The target is thioredoxin from Gammaproteobacteria: MAFARDAVAVEPEAASIAASEGWLLLEFGAPWCGHCIAAQPALQALADGQALAHVKVEDGKGRPLGRAFRVTLWPTVVLLHDGQERARVVRPRDSDDLGPLLAALARG

The starting design was a 90-residue minibinder: GLSEEEIERQLDELARELRRVIPASIADAVVEHVRTALREDPDAVGYANQLVMEFLHEHAGGAFSPEVVARVDRIAEQFQRELMELEARQ

The two are predicted to dock like this:
Amino acid sequence: MAFARDAVAVEPEAASIAASEGWLLLEFGAPWCGHCIAAQPALQALADGQALAHVKVEDGKGRPLGRAFRVTLWPTVVLLHDGQERARVVRPRDSDDLGPLLAALARG
Amino acid sequence: GLSEEEIERQLDELARELRRVIPASIADAVVEHVRTALREDPDAVGYANQLVMEFLHEHAGGAFSPEVVARVDRIAEQFQRELMELEARQ
């Protein structure tokens, strides 16, 4: 399981994210957001190409996980390993903008 | 934090910029929504763009072309950036 088409129905608790094992691609946004829509092809290629677990979370008013990760613009995509943030990108337009995530994956 | 004077000045600018792109009644409703959120939640400075875009989506959903929506997004992003910069000087 890699690229997630839909946001999770129930927002994960921050503690659950902190306890996750392995690599996790955590995406914050909204399905109607133009920048989020534009980012999906590159995110799909990354997630499927690296066989990454991918969790898509809707963000907005009353949603504490985005606040916990200090999300300010959509989409914000965070790469975690064993619950620890290793890199993030904001409003990626294409695969070239995902370089920081690829670099973190290469370091292990 | 930000003074009320700085916030109101930035909200006035937001209103002016939005009115150039969308009907005044909608622009003013967006601005009032943002004002209320900033009054109630000190963290709202950090997601002001999201407040604008979510409100527009919920109250005018699909009424505007993608080009107009993109213009509103750029205005809201600049507004958020300016608020965050002003707050950082405190």

The site lay mostly on the target's loops, where W32, V71, L73 and W74 offered hydrophobic surface alongside charged D59, K61 and R91, with R67 on a helix. From the binder's third helix, Y47 rested against target R67 and N49 against L73, Q50 hydrogen-bonded to W74 and the T72 backbone, and M53, E54 and H57 gathered around W32. From its fourth helix, D73 and E77 formed salt bridges with target R91, and Q80 bonded to the T72 backbone. All structures and binding outcomes here were computed, not measured.

The first trial, E77D, was predicted to be very damaging. The binder's glutamate had touched target L73 while pairing with R91, but with aspartate no reliable bound arrangement emerged. Aspartate keeps the charge and is one carbon shorter, so reach probably mattered.

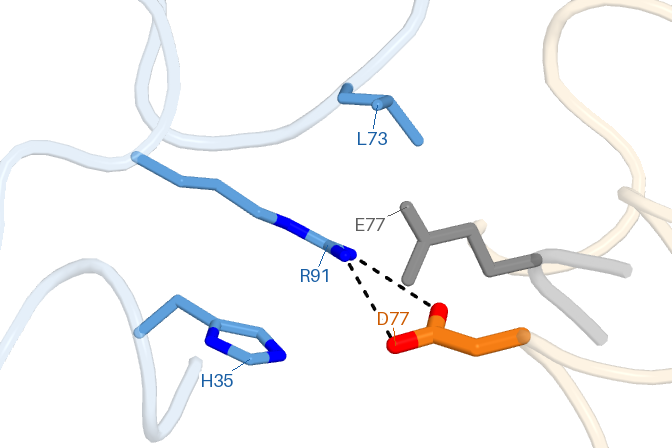
Binder change E77D, with the old side chain gray, the new one orange, and target H35, L73 and R91 blue. Here and below, any dashes link polar atoms that lie close in one sampled model; only those that persist from model to model count as bonds in the text.

With H57F, predicted affinity fell sharply. Histidine had lain against target W32, and the phenylalanine variant could not be placed with confidence. A flat ring alone was apparently insufficient; histidine's smaller size or polar nitrogens may have counted.

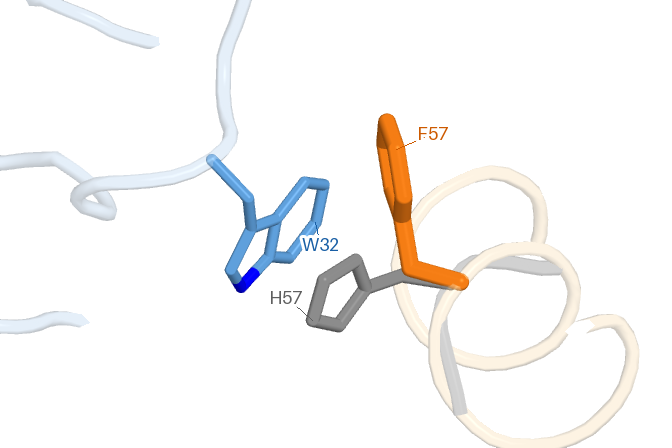
H57F laid onto the earlier design's pose, beside target W32.

E77W was predicted to impair binding. Tryptophan kept the contact with target L73 but lost the R91 salt bridge, while binder N49 shifted from L73 to the target's T72 backbone. Together with E77D, this suggested that the position benefited from both length and negative charge.

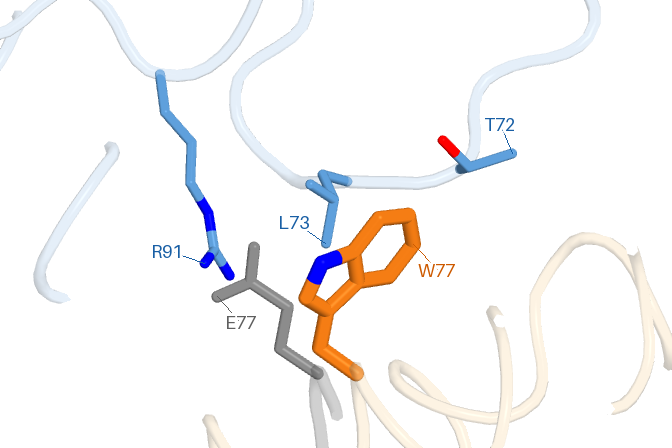
E77W with target T72, L73 and R91.

N49Q was expected to give a much weaker binder. Asparagine had sat against target L73, and lengthening it by one carbon left no dependable model of the complex, so contacts could not explain the loss.

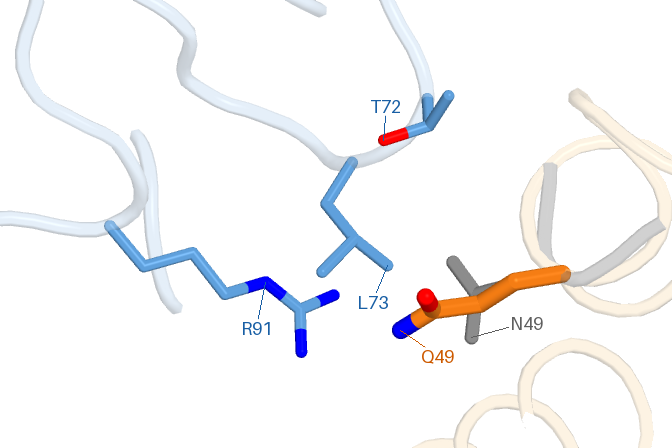
N49Q laid onto the earlier design's pose, with target T72, L73 and R91.

M84F was predicted to be very harmful. This fourth-helix methionine had only grazed target T72, yet the variant had no convincing docked position. A rigid ring may have fitted poorly where a flexible chain could adapt.

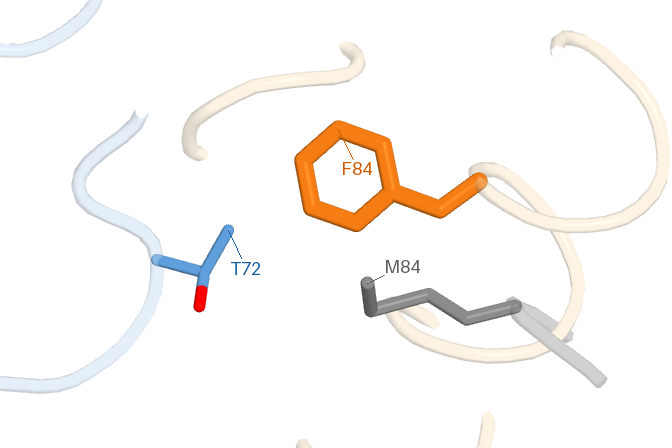
M84F beside target T72.

Predicted affinity rose with N49Y, which became the best design so far. Where asparagine had met only target L73, tyrosine lay across L73 and W74 and hydrogen-bonded to R91. A ring tipped with a hydroxyl plausibly suited this hydrophobic patch with its charged rim. Nearby, binder Q50 traded its hydrogen bond with target W74 for one with D59, and binder E54 gained one to the target's K61 backbone.

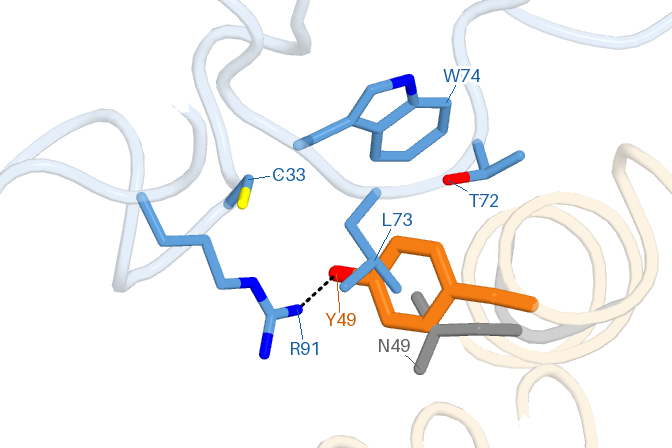
N49Y among target C33, T72, L73, W74 and R91.

Y49I, made on that new design, was predicted to impair binding severely. Tyrosine's contacts with target L73, W74 and R91 gave way to an uncertain placement of the binder. Hydrophobicity alone seemed not to satisfy this position.

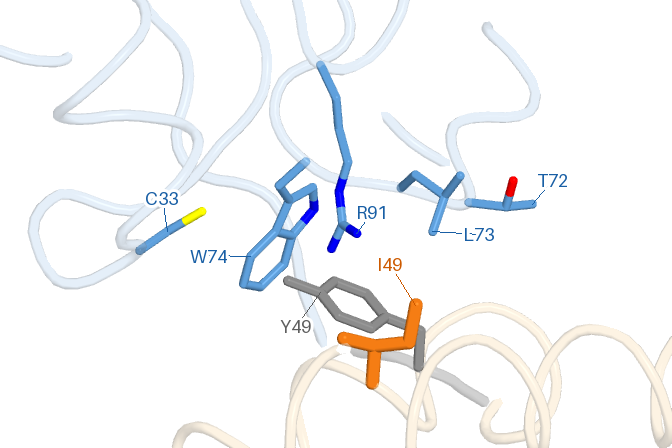
Y49I with target L73, W74 and R91.

Y49H was expected to make a far weaker binder. Histidine still touched target L73 and bonded to R91, but no longer reached W74. Binder Q50, E54 and D73 also lost hydrogen bonds, although Q80 gained one, so the cost may have been spread across the interface.

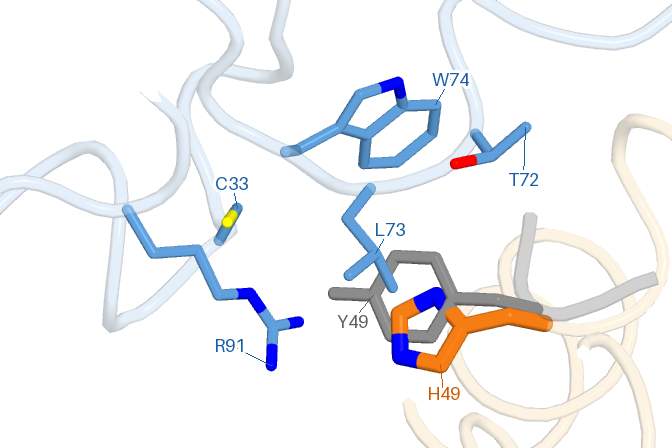
Y49H with target L73, W74 and R91.

A37D was predicted to be helpful and was carried forward. Alanine, on the binder's second helix, had made no lasting contact, whereas aspartate met target K61 in a salt bridge. The new charge pair presumably outweighed binder Q50's lost bond to the target's T72 backbone.

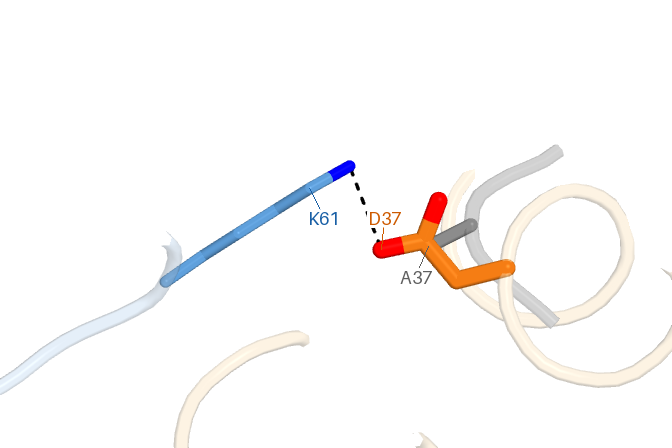
A37D beside target K61.

Predicted affinity fell with G46P+E54M. Binder position 46 only brushed the target before and after. Methionine at 54 leaned on target K61, but gave up glutamate's bond to that residue's backbone and its contact with G60. Either those losses or proline's constraint on the helix could have been responsible; the trial did not separate them.

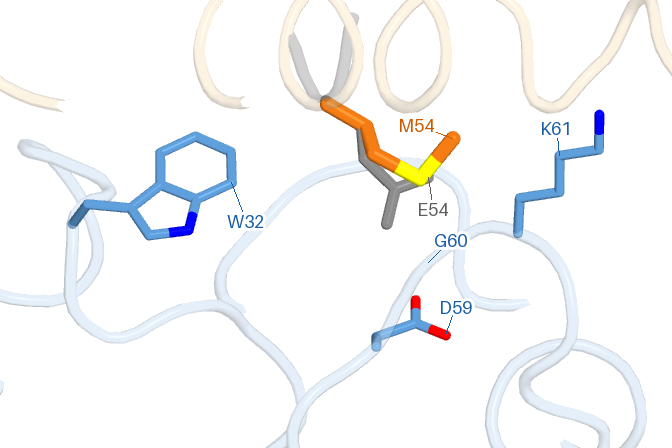
E54M with target W32, D59, G60 and K61.

L51K was predicted to be highly damaging. Leucine had rested against target K61, while lysine found no stable partner, and binder D37 lost its salt bridge to K61. A positive charge beside the target's lysine probably repelled it or competed for the aspartate.

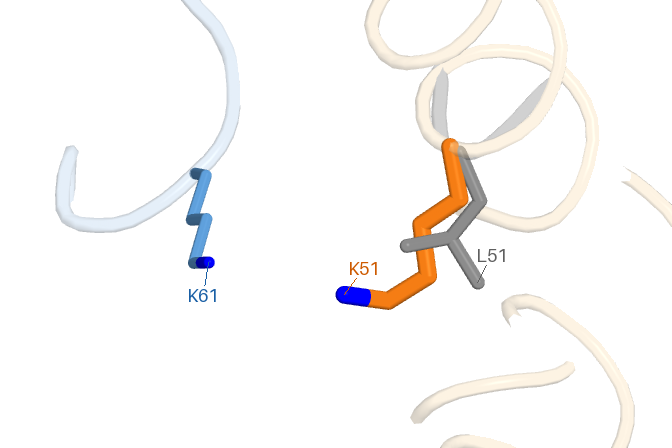
L51K beside target K61.

Q50I+E54T was predicted to improve binding, and both changes joined the best design so far. Isoleucine gave up glutamine's hydrogen bonds to target D59 and the V71 backbone, instead nestling among G60, V71, T72 and W74. Threonine kept the bond to the target's K61 backbone and also pressed against that residue. Binder M53 now reached target W74, binder F55 met K61, and binder H57 hydrogen-bonded to W32. The helix seemed to fit more snugly, though neither change could be credited alone.

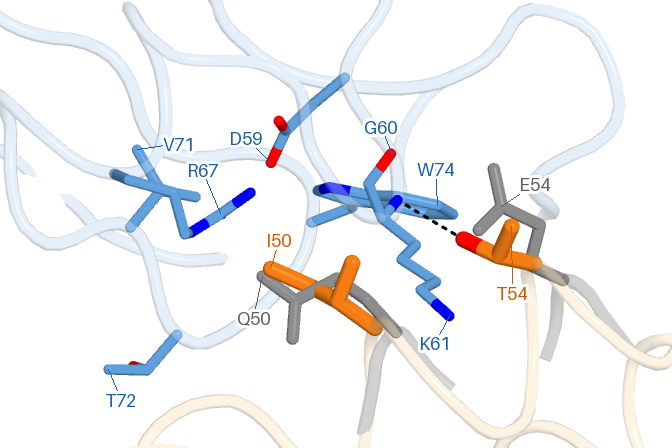
Q50I+E54T with target D59, G60, K61, V71, T72 and W74.

Y47D was predicted to be harmful. Aspartate formed a salt bridge with target R67, where tyrosine had lain against it, but binder I50 lost touch with target V71 and T72, and binder M53 with W74. The ring may have helped seat the helix in a way the charge pair could not.

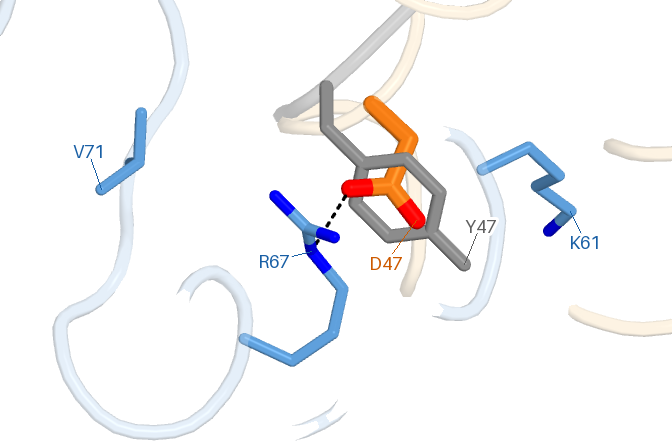
Y47D with target K61, R67 and V71.

D43E+A63R left predicted affinity about level and was not kept. Neither binder position, one in the third helix and one in a loop, engaged the target consistently before or after.

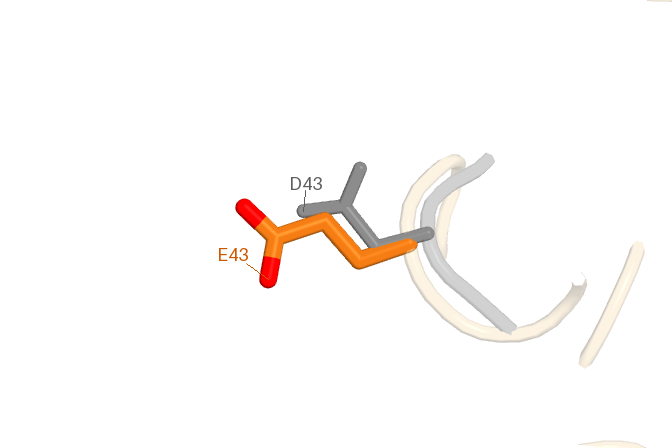
D43E, with no target residue near enough to draw.

The reversion Y49N was predicted to be tolerated, with little change either way, and tyrosine stayed. Asparagine exchanged the contacts with target L73, W74 and R91 for a bond to the T72 backbone. Binder I50 lost much of its packing, while binder D43 gained contact with target R67, and binder Y47 with K61 and G62. Tyrosine's earlier advantage apparently depended on context, perhaps because the intervening changes allowed another way to sit.

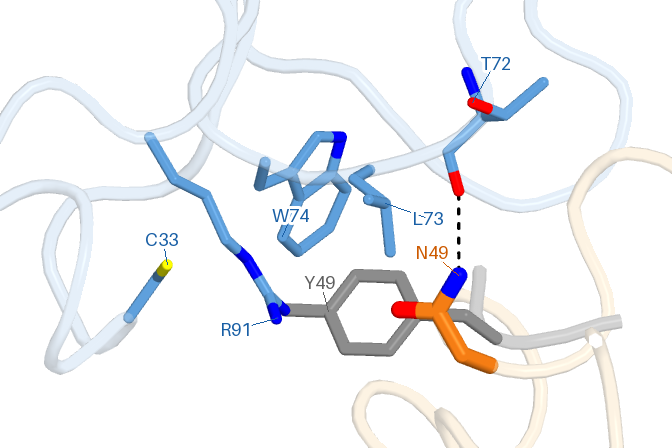
Y49N among target T72, L73, W74 and R91.

I50K was expected to yield a weaker binder. Lysine made a salt bridge with target D59 and bonded to the V71 backbone, but lacked isoleucine's close fit against V71 and T72. Binder H57 also lost its hydrogen bond to target W32. Even with binder D41 and D43 now pairing with target R67, the gains may not have repaid the cost of partly burying a charge.

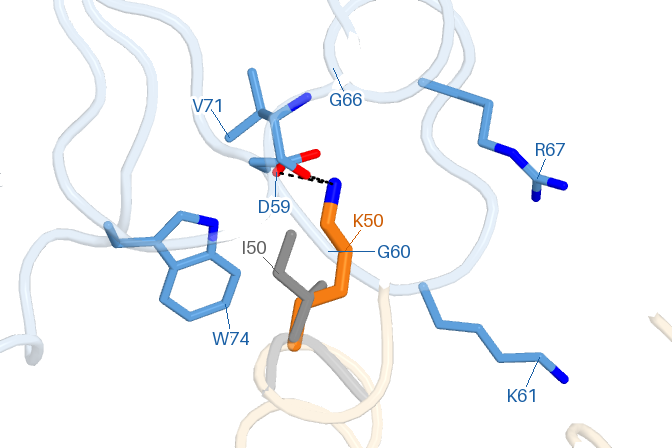
I50K with target D59, G60, R67, V71 and W74.

V69L was predicted to be harmless but brought no gain, so it was left out. Valine and leucine alike only skimmed target W32 from the binder's fourth helix.

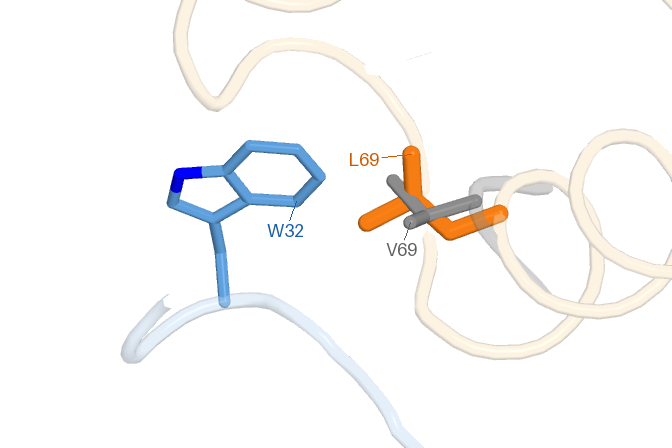
V69L beside target W32.

The best design overall carried A37D+N49Y+Q50I+E54T. It had a confidently modelled interface and was expected to be a much stronger binder than the start: GLSEEEIERQLDELARELRRVIPASIADAVVEHVRTDLREDPDAVGYAYILVMTFLHEHAGGAFSPEVVARVDRIAEQFQRELMELEARQ

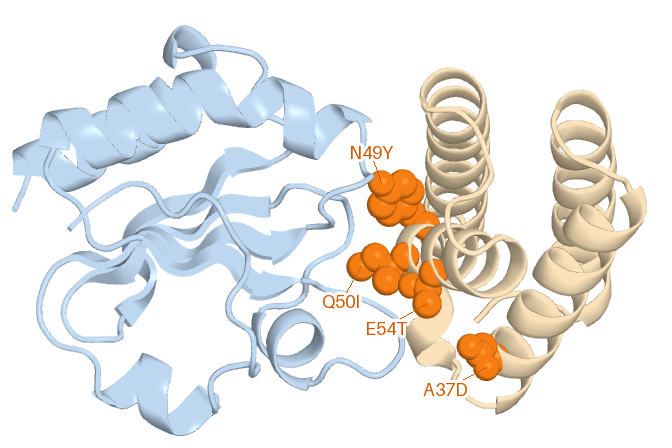
The final complex, with the target pale blue, the binder pale orange, and side chains that differ from the start as orange spheres.

For this target, the predictions favored a third helix that fitted closely against the loops. That meant isoleucine at binder position 50 against target V71, T72 and W74, and threonine at 54 bonding to the K61 backbone, the two having been introduced together. It also meant tyrosine at 47 against target R67 and histidine at 57 beside W32. Tyrosine at 49 linked target L73, W74 and R91, although asparagine did about as well in the final context. Around this center, the predictions favored acids facing the target's positive charges: aspartate at 37 for K61, with leucine at 51 alongside, and glutamate at 77 for R91. Binder M53, F55, D73 and Q80 also made contacts but were never varied.

The predictions argued against lysine at binder positions 50 and 51, aspartate or tryptophan at 77, phenylalanine at 57 or 84, and glutamine, isoleucine or histidine at 49. A new salt bridge was favored at the previously unused position 37, but not at 47 or 50, where it came at the expense of existing packing.